Client: The target is the DUSP domain of ubiquitin carboxyl-terminal hydrolase 20 from Pongo abelii: ALAKRRRIEIDTFIKLNKAFQAEESPGIIYCISMQWFREWEAFVKGKDNEPPGPIDNSRIAQVKGSGHVQLKQGADYGQISEETWTYLNSLYGGGPEIAIRQSV

The starting antibody Fv is: VH: QVQLQESGPGLVKPSETLSLTCTVSGFSFDPYQWHWVRQAPGKGLEWLGVIYFSERTNYNTPFTSRLTISVDTSKNQFSLKLSSVTAADTAVYYCARRLLTALEHWGQGTLVTVSS VL: EIVLTQSPDFQSVTPKEKVTITCRASQSVIINLHWYQQKPDQSPKLLIKHGDTLLSGIPSRFSGSGSGTDFTLTINSLEAEDAATYYCQQTGNSPITFGQGTKLEIK

The two are predicted to dock like this:
């Protein structure tokens, strides 16, 4: 049961990420806390038996809202598709939702 | 095409439990969020809560002690129970689906009157 | 909780005129602001998502703009069928909240 859950989640993420990477101009992207994402990765890869809690983007939302860009992509936050956000958020809940319109 | 339809009693006595079901047809693959929203006569829209396809729930703060949202995937239905109702709970109740961004699909709504 | 305040509450307008409805959020929602149209005795219908993205099938006379706390819905050259109540909604923070609504009537 747990191994099947992990497999479904990681396979779904890989599928959605491939579709995102193939989309040349997605228009809208979502940010996700890397702290949370690493917890999720550890869980689905079997390195941790405790699933993550609700997605917690509160620190990212505060900093980006203030205009002080001290966060580093890849280290503090990741960028994912709207579909990937919807999937993870529908599993774990949480927020806030941080949607960014990409420039050309 | 996804279609949603609310059903349940239109009249509920004060202090009793309001119970509604949303029947969903035209399921497509991908996860969804299933919401309840209500609208008192002549008033605006009020979000009640959501159930995710994982069956986790999130309720608007005033309703946390009285509201239960549940899903029956075998019947393609999700339901709302609101306990201890008063006249203030009289409203049109809508079920809705958030596919990606916002509430893209809505039921037609059902009026529930709380009256002795 | 994020409070959305719409302006005006009500407007009686002449066909073919431009109508502007505003929505102000009590704190930033970035672009997680959406607009709905509700005609009498009907369920709400999503018009615009992410502040400015018009849904398929919605007439091009509708447009949206804004980010952060200040958002605008514009109807360019109003038609009789546009008589409705319009709501903004934010999805950036739980709980999801709606503005109080703006009712448009045709003179």
């Amino acid at each position: 049961a747990l191994a099947k859950r992990r497999r479904i989640e990681i396979d779904t993420f890989i599928k959605l990420n491939k579709a995102f990477q193939a989309e040349e101009s997605p228009g809208i992207i979502y940010c996700i806390s890397m702290q949370w994402f690493r917890e999720w990765e550890a869980f689905v890869k079997g390195k941790d038996n405790e699933p993550p809690g609700p997605i917690d983007n509160s620190r990212i939302a505060q900093v980006k809202g203030s205009g002080h860009v001290q966060l580093k992509q890849g280290a503090d936050y990741g960028q994912i598709s709207e579909e990937t956000w919807t999937y993870l958020n529908s599993l774990y809940g949480g927020g806030p939702e941080i949607a960014i319109r990409q420039s050309v | 095409q996804v279609q949603l339809q609310e059903s349940g009693p239109g009249l509920v006595k004060p202090s009793e439990t309001l119970s509604l079901t949303c029947t969903v047809s035209g399921f497509s693959f991908d996860p969804y969020q299933w919401h309840w929203v209500r609208q008192a006569p002549g008033k605006g829209l009020e979000w009640l809560g959501v159930i995710y396809f994982s069956e986790r729930t999130n309720y608007n703060t005033p309703f946390t002690s009285r509201l239960t949202i549940s899903v029956d995937t075998s019947k393609n239905q999700f339901s709302l129970k609101l306990s201890s109702v008063t006249a203030a709970d009289t409203a049109v109740y809508y079920c809705a689906r958030r596919l990606l961004t916002a509430l893209e699909h809505w039921g037609q709504g059902t009026l529930v009157t709380v009256s002795s | 909780e994020i409070v959305l305040t719409q302006s005006p509450d009500f407007q009686s307008v002449t066909p073919k005129e431009k109508v502007t409805i505003t929505c102000r959020a009590s704190q930033s929602v970035i672009i997680n602001l959406h607009w709905y149209q509700q005609k009498p005795d009907q369920s709400p219908k999503l018009l615009i998502k992410h502040g400015d993205t018009l849904l398929s099938g919605i007439p091009s006379r509708f447009s949206g703009s804004g980010s952060g706390t200040d958002f605008t819905l514009t109807i360019n050259s109003l038609e009789a069928e546009d008589a409705a109540t319009y709501y903004c909604q934010q999805t950036g923070n739980s709980p999801i909240t709606f503005g109080q609504g703006t009712k448009l009537e045709i003179k």

Consultant: Every structure and outcome discussed here is a computational prediction, not a measurement.

Client: Numbering each chain sequentially, the first trial is VH F29W/T101R with VL D52Q. What happens?

Consultant: VH F29 has no stable contact, VH T101 hydrogen-bonds to target E82, and VL D52 forms a salt bridge with target R101. The variant scores about level with the start, which remains the parent sequence. VH R101 only grazes target E82, and VL Q52 rests against target R101 without the charge pairing. New hydrogen bonds to target T86 and E97 may compensate.

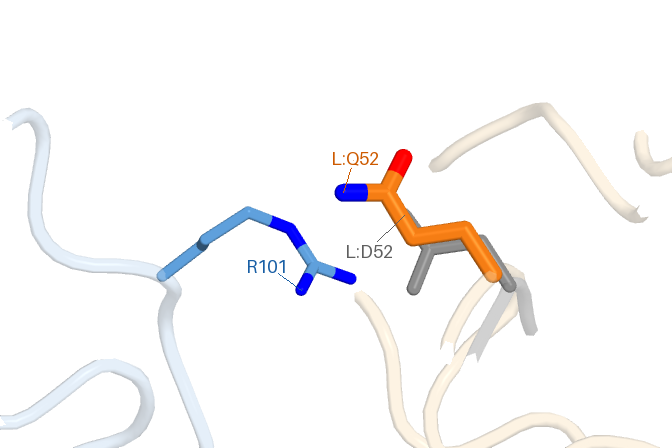
VL D52Q beside target R101, with the old side chain gray, the new one orange and the target blue. The close-ups each come from a single predicted structure, whose polar contacts are dashed; the text goes by what most predictions agree on, which may be fewer bonds.

Client: What about VH F53W with VL N32R?

Consultant: VH F53 lies against target S90 and L91, while VL N32 hydrogen-bonds to the target E97 backbone. Predicted affinity decreases sharply, and the pair is dropped. No reliable pose emerges, so crowding by either larger side chain is only a guess.

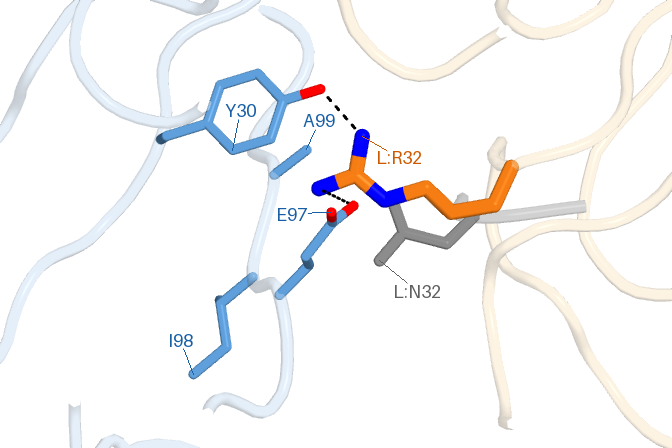
VL N32R with target Y30, E97, I98 and A99.

Client: And VH T101A with VL G92Y?

Consultant: VH T101 bonds to target E82, and VL G92 shares a backbone hydrogen bond with target E97. This is a large predicted gain, and the variant becomes the parent sequence. VL Y92 keeps that bond and presses against target P96 and E97, VL N93 also reaches target P96, and VH A101 just brushes target E82. Better coverage of this target loop may help, as may the smaller alanine, but their effects are not separated.

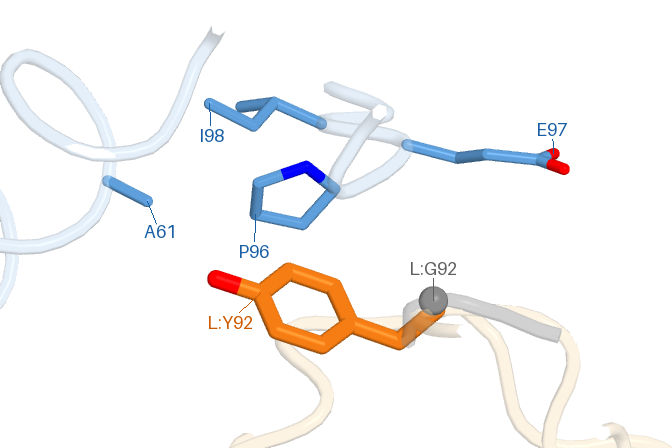
VL G92Y with target A61, P96, E97 and I98.

Client: How does VH R98K/L99S fare?

Consultant: VH R98 makes a salt bridge to target E97, and VH L99 skims target T86. Predicted affinity hardly moves, so the parent sequence stays. Lysine preserves the bridge and serine remains peripheral, which probably explains the tolerance.

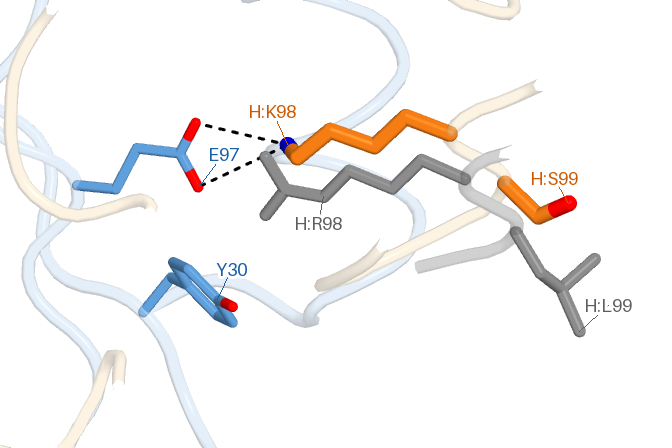
VH R98K/L99S with target Y30 and E97.

Client: What comes of VH F53H/R98V with VL I30N?

Consultant: VH F53 contacts target S90 and L91, VH R98 pairs with target E97, and VL I30 leans on target I98. The result is roughly a tie, and nothing is kept. VH H53 touches target L91 and bonds to target S90 backbone to backbone. Valine gives up the salt bridge, and VL N30 makes only glancing contacts. Either the lost interactions matter little, or new backbone bonds offset them.

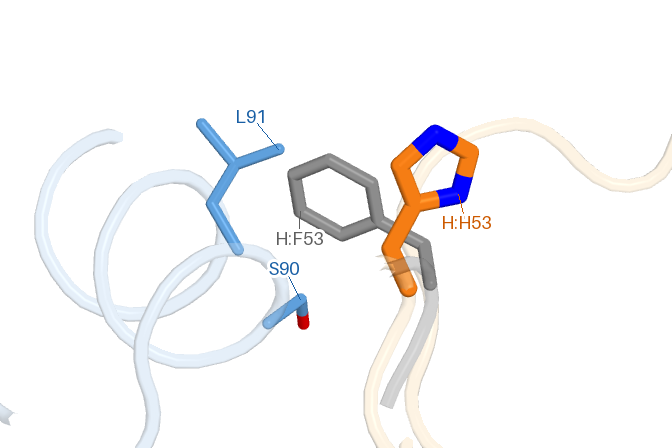
VH F53H near target S90 and L91, with the old binder overlaid on the new pose.

Client: Next is VH L99H with VL N32H/Y92K.

Consultant: VH L99 scarcely reaches target T86. Both VL residues bond to the target E97 backbone, and the tyrosine also covers target P96. The variant scores alongside the parent sequence and is set aside. VH H99 has no lasting contact, and VL K92 retains only the backbone bond. VL H32 nestles against target Y30, E97 and A99, bonding to the backbone there, which may make up for the missing tyrosine.

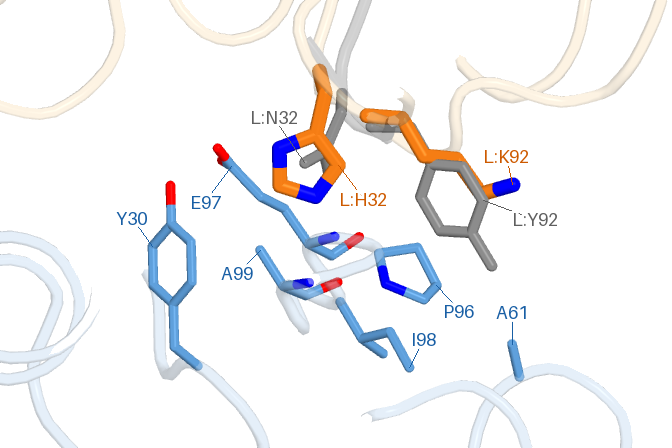
VL N32H/Y92K with target Y30, P96, E97 and A99.

Client: What does VH Q33S/F53I with VL I31W do?

Consultant: In the parent sequence, VH Q33 grazes target N89 and S90, VH F53 meets target S90 and L91, and VL I31 lies along target A99, I100 and R101. Predicted binding is essentially unchanged, so none carries forward. VH S33 stays marginal, VH I53 still engages both partners, and VL W31 adds target I28, while VL N32 loses its hydrogen bond. VL position 31 appears to have room for bulk.

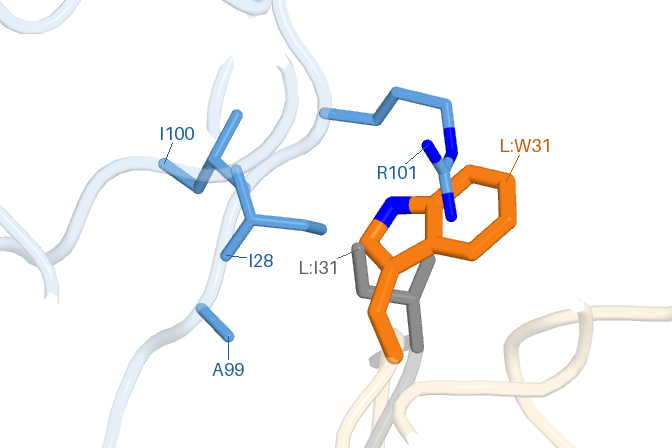
VL I31W with target I28, A99, I100 and R101.

Client: And VL D52S/Y92S?

Consultant: VL D52 pairs with target R101, and VL Y92 covers target P96 and E97. There is no clear predicted gain or loss, and the parent sequence stands. VL S52 hydrogen-bonds to target R101, and VL S92 keeps the backbone bond to target E97. With some extra packing elsewhere, neither the salt bridge nor the ring seems essential.

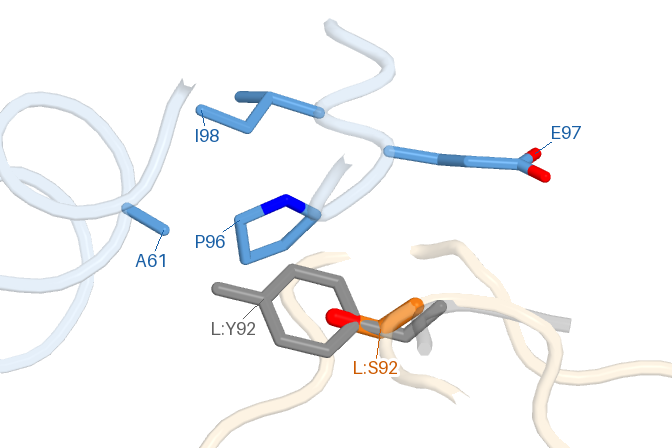
VL Y92S with target A61, P96, E97 and I98.

Client: How about VH R56H with VL N32Y/T91K?

Consultant: VH R56 lightly touches target L91 and Y92. VL N32 bonds to the backbone of target E97, a residue that VL T91 just brushes. This scores far below the parent sequence and is discarded. The pose is too uncertain to interpret, though a large side chain at VL position 32 is again a suspect.

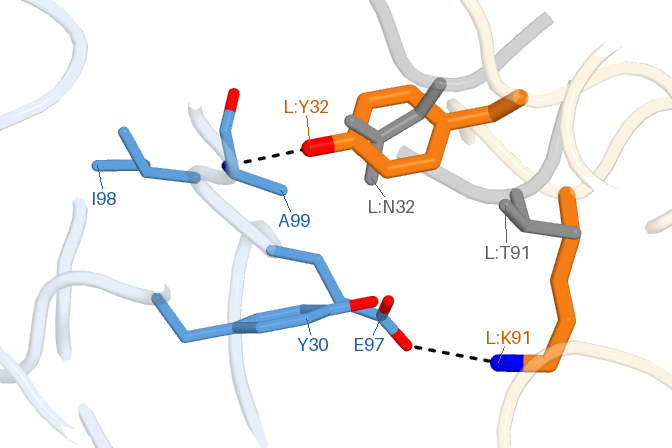
VL N32Y/T91K with target Y30, E97, I98 and A99.

Client: What follows from VL N32W/D52E?

Consultant: The original residues hold the target E97 backbone and target R101, respectively. The pair is predicted to diminish binding greatly and is not kept. No dependable pose results. Since VL position 52 tolerates glutamine and serine, tryptophan is the likelier cause, perhaps overfilling a space that accepts histidine.

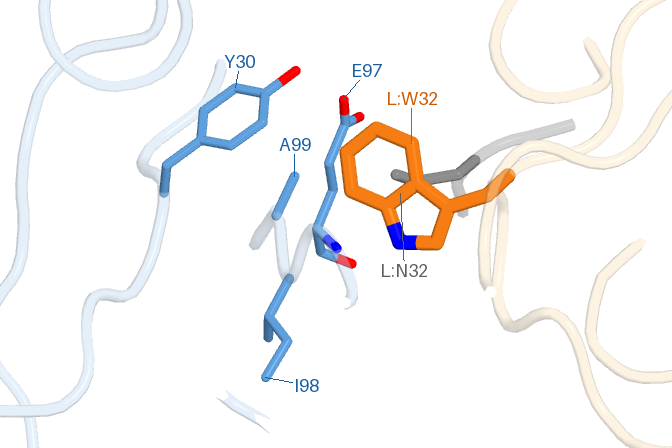
VL N32W with target Y30, E97, I98 and A99.

Client: And VL N32I/T91H?

Consultant: VL N32 has its bond to the target E97 backbone, while VL T91 hardly reaches that residue. The modelled interface improves, making this the parent sequence. Both new side chains sit against target E97. VL K49 gains a salt bridge to target E82, and the backbones of VH L100 and A101 bond to target T86 and E82, respectively. A closer fit plausibly outweighs the lost asparagine bond, though neither substitution is tested alone.

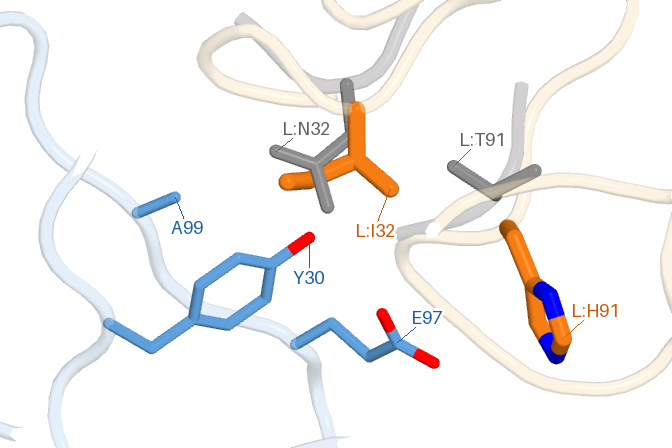
VL N32I/T91H with target Y30, E97 and A99.

Client: What happens with VH A101T and VL I32N/Y92G?

Consultant: These restore starting residues. VH A101 bonds through its backbone to target E82, VL I32 touches target E97, and VL Y92 covers target P96 and E97. Predicted affinity decreases, so the parent sequence is retained. Threonine contacts target Y30 and E82, and both VL residues bond to the target E97 backbone, but packing along target P96 to I98 thins. That may explain the decline, without singling out one substitution.

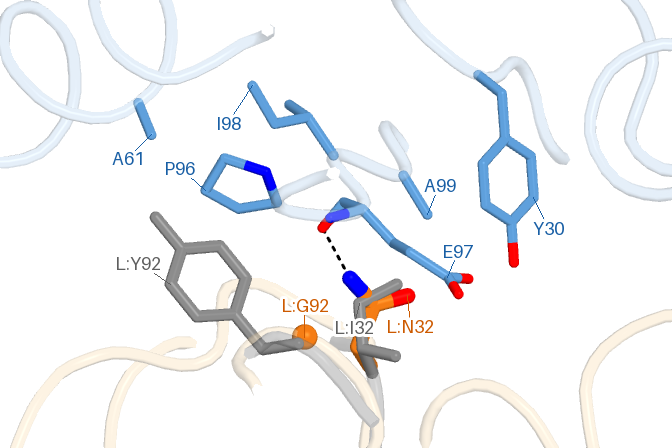
VL I32N/Y92G with target Y30, P96, E97 and I98.

Client: What is the prediction for VH P31F/L100R/A101K?

Consultant: VH P31 rests on target Y87. VH L100 lies against target E82 and E83 and bonds to target T86, while VH A101 bonds to target E82. The modelled interface deteriorates severely, and all three are rejected. VH F31 adds target L16, but VH R100 and K101 lose those backbone bonds and form no salt bridges with the nearby glutamates. Bonds to target N89 and S90 also break, suggesting that the larger residues disturb the fit along this helix.

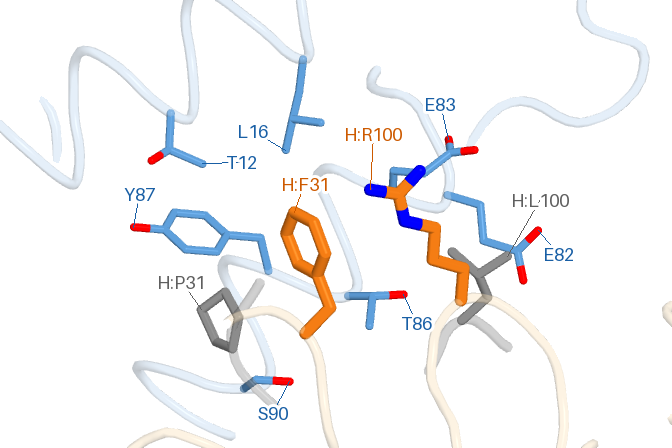
VH P31F/L100R with target L16, E82, E83, T86 and Y87.

Client: How does VL I30G/N93S compare?

Consultant: VL I30 contacts target I98, and VL N93 contacts target P96. Predicted affinity holds about steady, leaving the parent sequence in place. Neither smaller residue maintains a contact, so these positions look dispensable, although contacts also shift elsewhere.

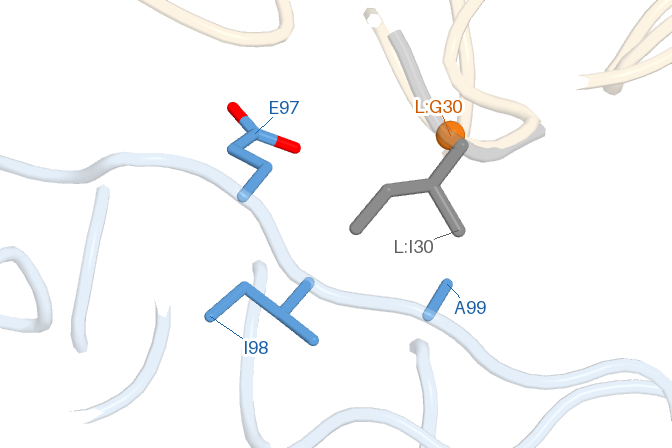
VL I30G with target E97, I98 and A99.

Client: And VH Y32F/F53H/S54L?

Consultant: VH Y32 skims target S90. VH F53 shares a backbone bond with target S90 and touches target L91, while VH S54 contacts that leucine and bonds to its backbone. The combination is predicted to boost binding and is adopted. VH F32 and H53 keep the same contacts, whereas VH L54 trades the hydrogen bond for packing against target R5, L91 and Y92. That broader nonpolar contact is a plausible reason, though the trial does not isolate it.

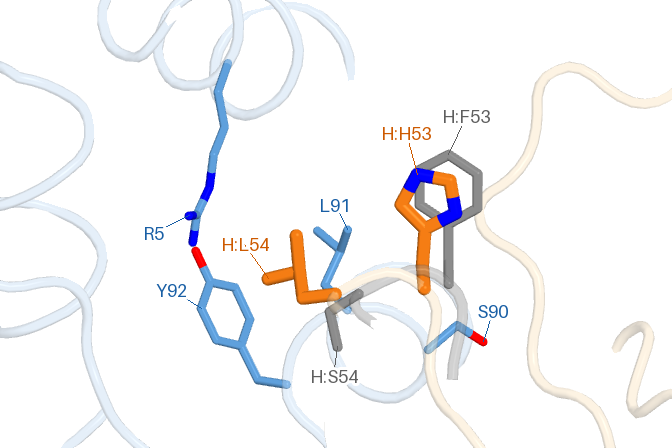
VH F53H/S54L with target R5, S90, L91 and Y92.

Client: Which design is best overall?

Consultant: The one carrying VH Y32F/F53H/S54L/T101A and VL N32I/T91H/G92Y. It scores far above the start, with a confidently modelled interface: VH: QVQLQESGPGLVKPSETLSLTCTVSGFSFDPFQWHWVRQAPGKGLEWLGVIYHLERTNYNTPFTSRLTISVDTSKNQFSLKLSSVTAADTAVYYCARRLLAALEHWGQGTLVTVSS VL: EIVLTQSPDFQSVTPKEKVTITCRASQSVIIILHWYQQKPDQSPKLLIKHGDTLLSGIPSRFSGSGSGTDFTLTINSLEAEDAATYYCQQHYNSPITFGQGTKLEIK

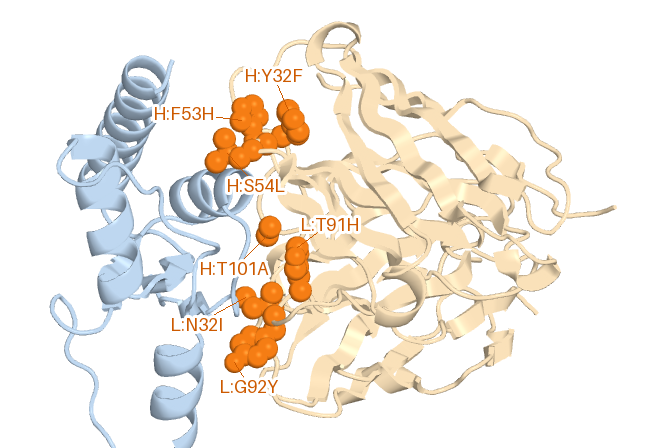
The final complex, with the target pale blue, the binder pale orange and side chains that differ from the start as orange spheres.

Client: So what does this target want from a binder?

Consultant: The predictions favor close packing around target P96 and E97, using medium-sized side chains such as VL I32 and H91, plus a backbone bond from VL position 92. Tyrosine there adds packing, though lysine and serine are tolerated. VL I31, H50 and D52 extend the interface over the target strands around Y30 and R101.

Along the target helix from E82 to Y92, they favor compact VH P31 and A101, leucines at VH positions 54 and 100, and backbone hydrogen bonds. Salt bridges from VH R98 to target E97 and from VL D52 to target R101 suit the site but appear replaceable.

The predictions argue against arginine, tyrosine or tryptophan at VL position 32, and against enlarging VH positions 31, 100 and 101 together, even with charges that complement the target. Both warnings rest on combined substitutions.